Mutating a minibinder against a bacterial 2Fe-2S ferredoxin-type domain-containing protein

Target sequence: MGKNPYMTSEAPALPTKPYTVRVKGTDVVILVDPAKLPEADHGQEGSLLTILMANGVDVEHVCGGVCACSTCHIYLSKGDAATNEASDDELDMLDTAPALKPTSRLACQCVPTGASDIEVELPSWNRNAVKEGH

Starting binder: GPSEEEIRIIRRVMIEAKRIVEAELAAEGPHHHHSAAEIERMIEFYFRLLLRQHGLFKSAKFGKRLFEKYKGVQ

A model of the two together, with the target as the first chain:
């Protein structure tokens, strides 16, 4: 069966174990329970975009999380091996983002597996998306 | 296929991508471990970036094909 040309890739596996997402340079630590994944308003269930947004980290997602822009660009600073591999479509869309690093991912397309904890870093133009505690 | 000049550029880009990754790994110090697969992905990232700078990049799919063909260059 051939792939739909308008889809990014096959659906990634959802996590089977709890894990944490830490936002580098902030106090934000999110415990992700695979039995209680947040509803995905846009993009994929289990994606970092969905997890971050549900937990008060306001990540830009101009296209609504469907891999049609690069505004949800993040750096996956730890836990790369515990996420799905970036598809060709994600990589092509990432190429439109400034300040790319080898750790760059689109949050809407990055779905952690639960095999390890995750650390993300927001690009400097998105740092206002994370409010510091009092 | 690519011209002789394009082949020379692709080979130099591959060598440079490897050098960049070697330098980054060296800067991280001895307590960091990267799998061979992680290192290869890092090299492929810089290979694609450098290809784009020379106007030889078309897409991630195309870049992956070139990477596989030339990743053995020394």
């Amino acid at each position: 069966m051939g792939k739909n040309p308008y889809m990014t890739s096959e659906a990634p596996a959802l996590p089977t174990k709890p894990y944490t997402v830490r936002v580098k340079g902030t106090d934000v630590v999110i415990l992700v329970d695979p039995a209680k994944l947040p509803e995905a308003d846009h993009g994929q269930e289990g994606s970092l975009l969905t997890i971050l947004m549900a937990n008060g980290v306001d990540v830009e997602h101009v296209c609504g999380g469907v891999c049609a822009c690069s505004t949800c660009h993040i750096y996956l600073s730890k836990g790369d091996a515990a996420t799905n591999e970036a598809s060709d479509d994600e990589l092509d869309m990432l190429d439109t983002a400034p300040a790319l690093k080898p750790t760059s991912r689109l949050a809407c397309q990055c779905v952690p597996t639960g095999a390890s904890d995750i650390e993300v870093e927001l690009p400097s133009w998105n740092r206002n998306a994370v409010k510091e505690g009092h | 296929g690519p011209s002789e000049e394009e082949i020379r550029i692709i080979r130099r880009v591959m060598i440079e991508a490897k050098r960049i990754v070697e330098a980054e790994l060296a800067a991280e110090g001895p307590h960091h471990h990267h799998s061979a697969a992680e290192i290869e992905r890092m090299i492929e990232f810089y290979f694609r970036l450098l290809l784009r700078q020379h106007g030889l990049f078309k897409s991630a799919k195309f870049g992956k094909r070139l990477f596989e063909k030339y990743k053995g260059v020394q």

Nothing here was tested at the bench: all structures and effects on binding are a model's predictions.

1. The first mutant is Glu24→Tyr/Met42→Glu/Phe45→Ile. The binder's Phe45, on helix 2, lies against the target's Leu100, Lys101 and Pro102 loop, while Glu24 (helix 1) and Met42 (helix 2) only graze Pro102. It scores far below the starting design, and the model cannot place it reliably. Losing the broad ring is the likeliest cause, though the other mutations may contribute.

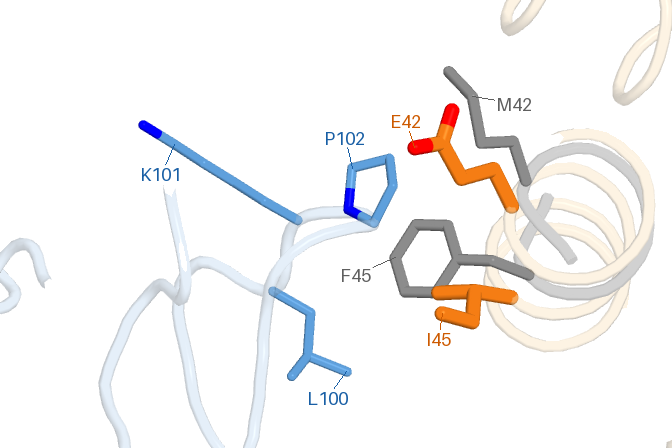
Phe45→Ile and Met42→Glu beside Leu100, Lys101 and Pro102, with old side chains gray, new ones orange and target residues blue. Dashes in these pictures mark polar contacts in a single prediction; the text follows the consensus of the predictions, so the two can differ.

2. Met42→Arg/Glu44→Met changes helix 2, where Met42 brushes the target's Pro102 and Glu44 has no lasting contact. This comes out ahead in the prediction and becomes the best design so far. The new residues touch no more than the old, but the binder's Arg48 gains a salt bridge to the target's Asp95. Adding an arginine and removing a glutamate may suit this aspartate-rich surface.

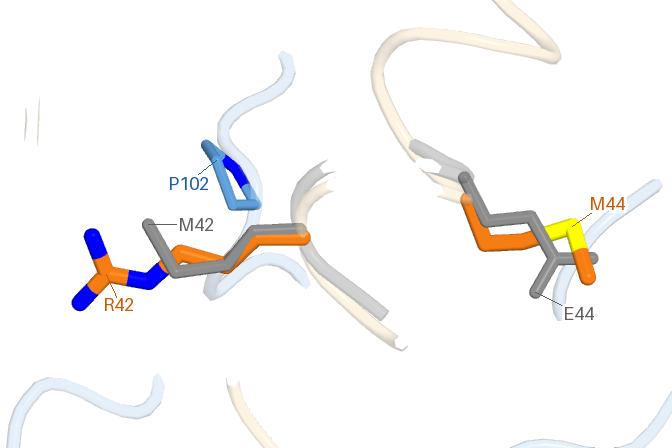
Met42→Arg and Glu44→Met, with the target's Pro102.

3. Phe45→Met/Gly72→Asp replaces the ring on the target's Leu100–Pro102 loop and a binder loop glycine with no stable contact. The pair is expected to hurt badly, leaving no dependable binding mode. Methionine is hydrophobic but flexible, and probably cannot reproduce the ring's flat packing face.

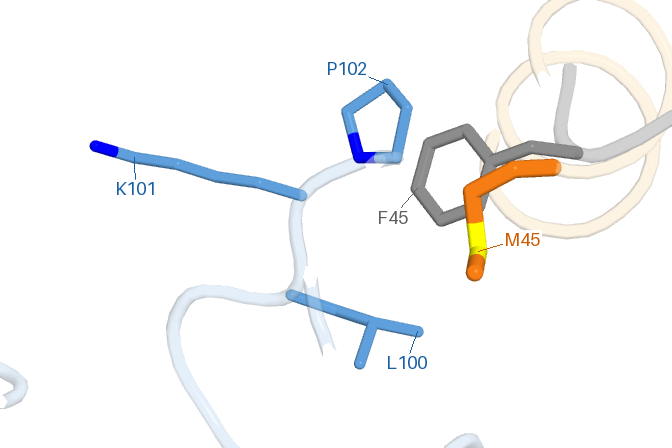
Phe45→Met beside the target's Leu100, Lys101 and Pro102.

4. In Phe45→Leu/Phe57→Met/Lys61→Met, the same ring goes, along with loop residue Phe57, which skims the target's Asp92 and Asp95, and Lys61 of helix 3, which skims Asp88. The mutant falls far behind in the prediction, and its placement is uncertain. Suspicion again rests on position 45, since the other two contacts are marginal.

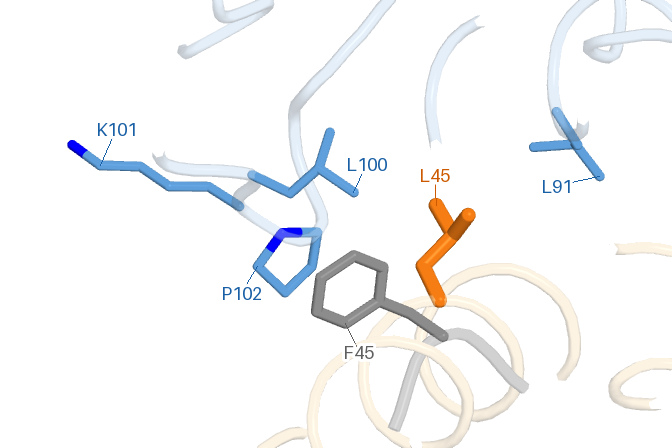
Phe45→Leu with the target's Leu91, Leu100, Lys101 and Pro102.

5. Phe45→Val/Ala60→Pro alters the contact with the target's Leu100–Pro102 loop and also Ala60 of helix 3, which nestles against the target's Asp88 and Leu91 and hydrogen-bonds through its backbone to Asp92. It scores far below the best design so far, with no convincing complex. Either mutation could be responsible: valine is much smaller than phenylalanine, and proline has no backbone NH to donate.

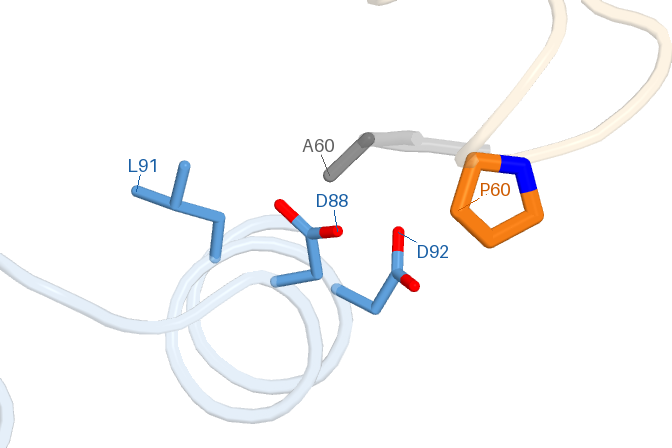
Ala60→Pro, laid onto the earlier design's pose, with the target's Asp88, Leu91 and Asp92.

6. Ile9→Leu/Ser59→Gly involves a helix 1 residue with no regular target contact and a loop serine that grazes the target's Asp92. The prediction is essentially unchanged, and neither mutation is kept. Leu9 stays clear of the target and Gly59 still grazes Asp92, so the serine side chain seems to contribute little here.

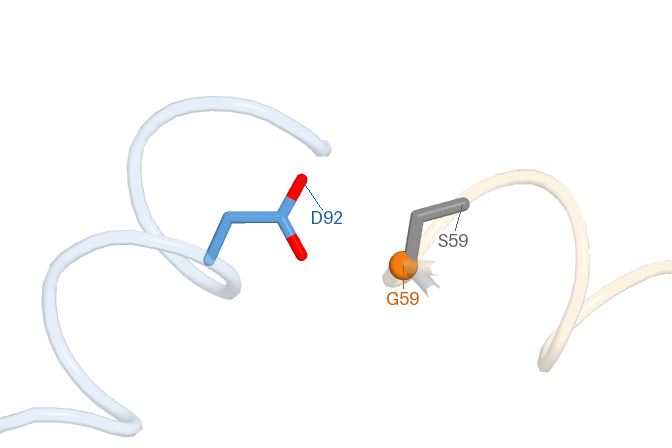
Ser59→Gly next to the target's Asp92.

7. Next is Glu22→Arg/Arg42→Met/Leu56→Met. Arg42 lightly touches the target's Pro102; Glu22 (helix 1) and Leu56 (loop) have no persistent contact. The mutant scores about level with the best design so far, which stays. Met42 now packs against Pro102, while the other two remain uninvolved. Arginine thus looks dispensable at 42, although Arg22 could be compensating for the lost charge.

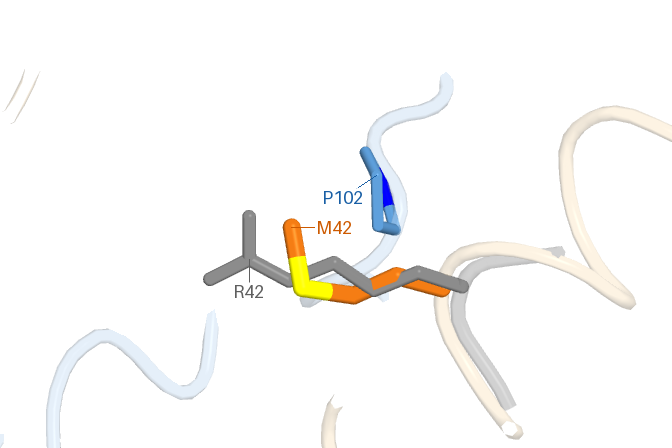
Arg42→Met next to the target's Pro102.

8. Phe57→Tyr/Ser59→Lys changes the loop before helix 3, where Phe57 brushes the target's Asp92 and Asp95, and Ser59 brushes Asp92. Together they are expected to help greatly, and both are carried forward. Yet Tyr57 makes no lasting contact and Lys59 only grazes Asp92, so the contacts do not explain the gain. Charge attraction or a better-set loop is possible, but neither mutation can be credited alone.

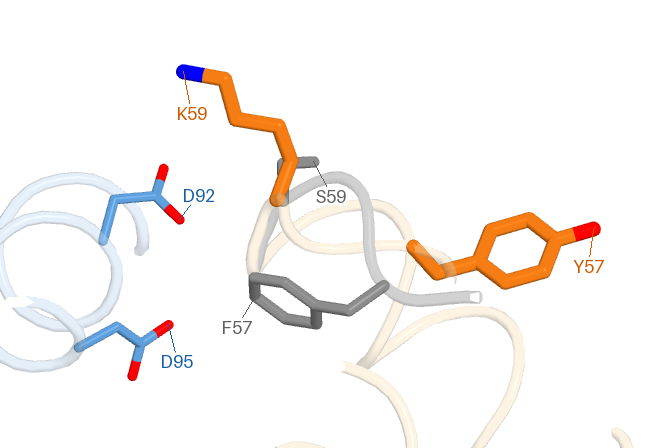
Phe57→Tyr and Ser59→Lys, with the target's Asp92 and Asp95.

9. In Arg41→Lys/Lys58→Tyr, the helix 2 arginine starts out salt-bridged to the target's Asp80, and the loop lysine just reaches Asp92 and Asp95. The result scores far below the best design so far. Lys41 keeps the salt bridge and Tyr58 still skims Asp95, so the contacts give little account of so large a drop.

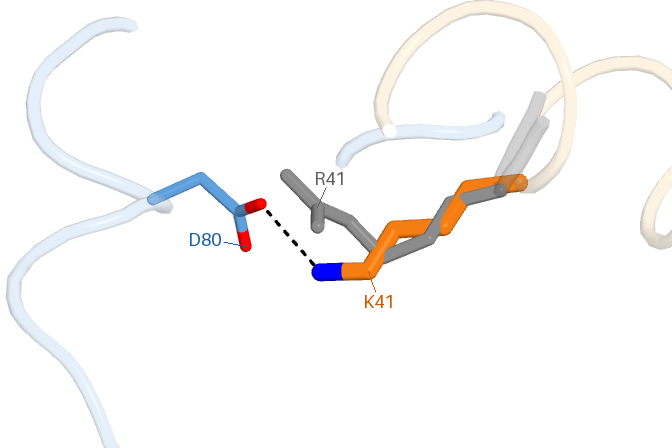
Arg41→Lys with the target's Asp80.

10. Phe45→Leu/Lys59→Glu exchanges the ring on the target's Leu100–Pro102 loop and reverses a charge at the edge of the target's Asp92. This comes out far behind in the prediction, with no settled position on the target. Leucine probably covers the loop poorly, and glutamate may add repulsion from Asp92.

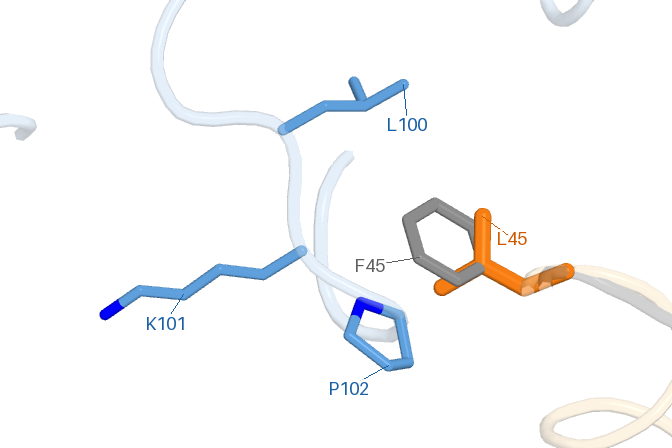
Phe45→Leu, laid onto the earlier design's pose, with the target's Leu100, Lys101 and Pro102.

11. Ile9→Leu/Arg12→Glu/Arg52→Lys combines two helix 1 positions lacking steady contacts with Arg52 of helix 2, which both packs against and salt-bridges the target's Asp95. The set is expected to hurt and is dropped. Lys52 retains the salt bridge but loses the packing, perhaps for want of the flat guanidinium group. Glu12 also makes the binder less positive, which could matter against an acidic site.

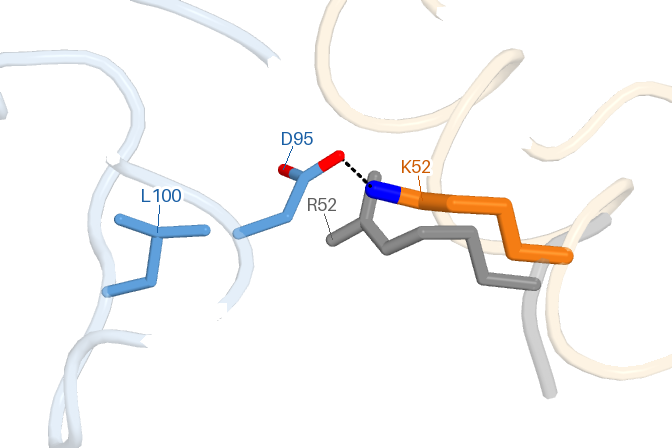
Arg52→Lys with the target's Asp95 and Leu100.

12. Arg48→His/Lys64→Ile replaces the binder residues that form salt bridges from helix 2 to the target's Asp95 and from helix 3 to its Asp88. It scores far below the best design so far, and no reliable complex emerges. Histidine is shorter and mostly neutral, and isoleucine is nonpolar, so probably neither can pair with an aspartate as before.

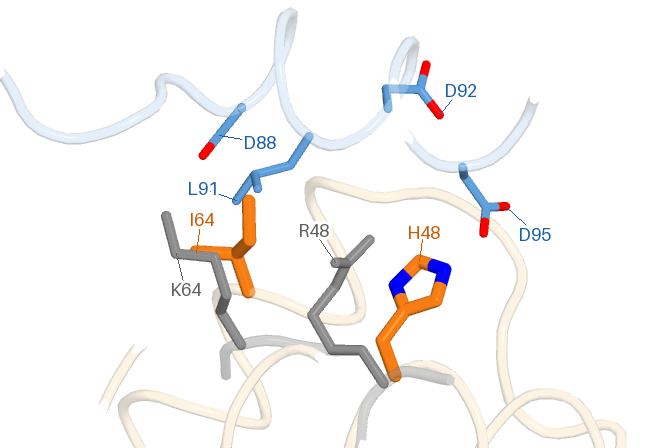
Arg48→His and Lys64→Ile, with the target's Asp88, Leu91, Asp92 and Asp95.

13. Phe45→Thr/Lys59→Ser/Ala60→Leu changes the ring on the target's Leu100–Pro102 loop, the lysine grazing its Asp92, and the alanine set against its Asp88, Leu91 and Asp92. The prediction puts this mutant far behind, without a trustworthy placement. Threonine offers little hydrophobic surface, and leucine may be too bulky where the backbone approaches the target so closely.

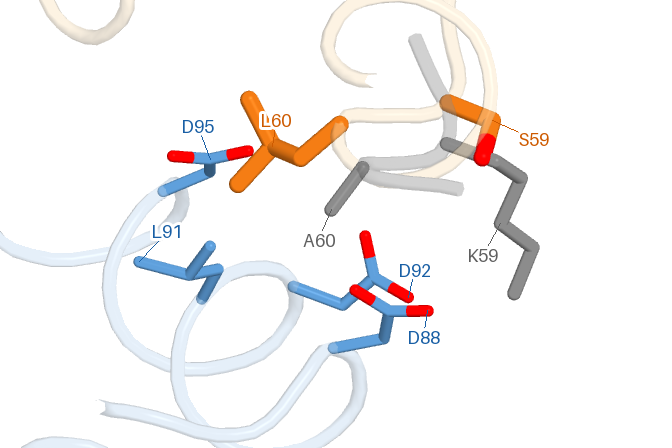
Ala60→Leu and Lys59→Ser, laid onto the earlier design's pose, with the target's Asp88, Leu91, Asp92 and Asp95.

14. In Arg41→Lys/Lys58→Tyr/Lys59→Ser, the arginine pairs with the target's Asp80, both lysines brush Asp92, and Lys58 also brushes Asp95. This scores above the best design so far and takes its place. Lys41 holds the Asp80 bridge, Tyr58 skims Asp95 and Ser59 skims Asp92. Elsewhere, the binder's Arg42 settles onto Pro102, and its Arg52 trades the salt bridge with Asp95 for a hydrogen bond to that residue's backbone. Only Ser59 separates this from mutant 9, so serine is strongly preferred to lysine alongside Lys41 and Tyr58, perhaps because neighboring loop residues affect each other's fit.

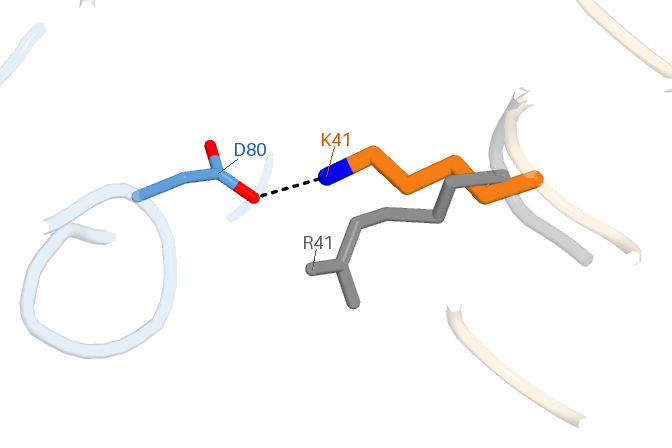
Arg41→Lys beside the target's Asp80.

15. Arg48→Trp/Arg52→Met replaces both arginines on the target's Asp95, one forming a salt bridge, the other packing against it and bonding to its backbone. A large loss is predicted: the mutant scores far lower and cannot be placed with confidence. Uncharged, largely hydrophobic side chains presumably leave the aspartate without a suitable partner.

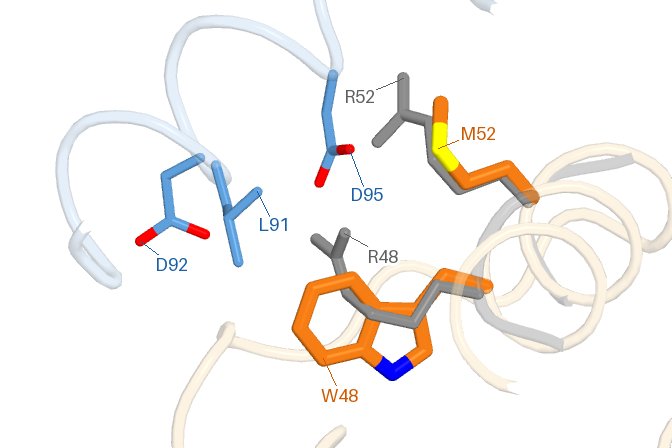
Arg48→Trp and Arg52→Met, laid onto the earlier design's pose, with the target's Leu91, Asp92 and Asp95.

16. Phe45→Tyr/Tyr58→Leu adds a hydroxyl to the ring on the target's Leu100–Pro102 loop and replaces the tyrosine skimming its Asp95. The mutant comes out far behind in the prediction, though it keeps a defined pose. Tyr45 still lies on Lys101 and Pro102, but hydrogen-bonds to the Leu100 backbone instead of packing on that residue. Leu58 loses touch with the target, and the binder's Arg52 reverts from its backbone bond to a salt bridge with Asp95. The ring may preserve the pose while the hydroxyl spoils the fit, but Leu58 could also explain the loss.

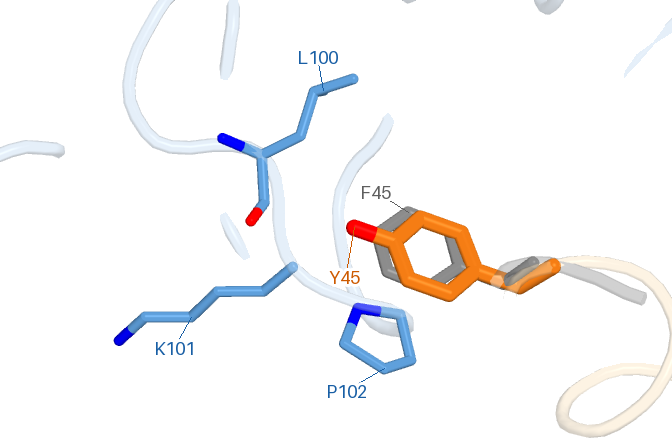
Phe45→Tyr with the target's Leu100, Lys101 and Pro102.

The best design overall is mutant 14, which carries Arg41→Lys/Met42→Arg/Glu44→Met/Phe57→Tyr/Lys58→Tyr. It scores far above the start, with a confidently predicted interface.

Final binder: GPSEEEIRIIRRVMIEAKRIVEAELAAEGPHHHHSAAEIEKRIMFYFRLLLRQHGLYYSAKFGKRLFEKYKGVQ

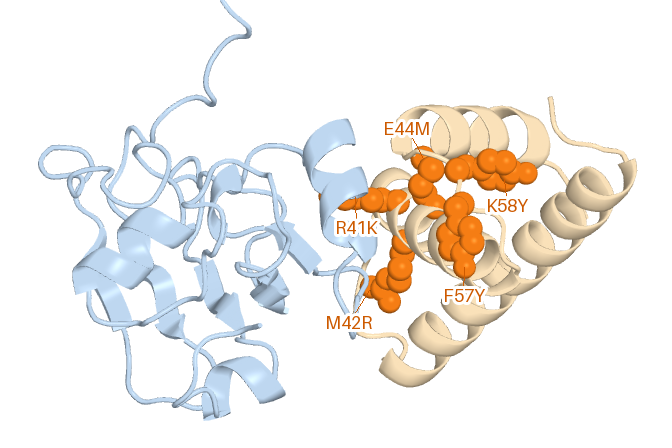
The final complex, with the target pale blue, the binder pale orange and side chains that differ from the start as orange spheres.

The predictions favor a binder that covers the target's Leu100–Pro102 loop with phenylalanine at 45, flanked by Tyr46 and Arg42 on Pro102. Every mutant lacking Phe45 scores far lower, though each carries other mutations too. The target's aspartates call for long, positive side chains: lysine or arginine at 41 for Asp80, arginines at 48 and 52 for Asp95, and lysine at 64 for Asp88. Position 60 appears to need a small residue such as alanine, which fits against Asp88 and Leu91 while its backbone bonds to Asp92.

The predictions argue against aliphatic or polar replacements at 45, proline or bulk at 60, and stripping the positive charges facing Asp88 and Asp95. The binder's loop at 57–59 hardly touches the target yet can shift the prediction greatly, so its residues are best judged in combination, with Tyr57, Tyr58 and Ser59 the favored set here.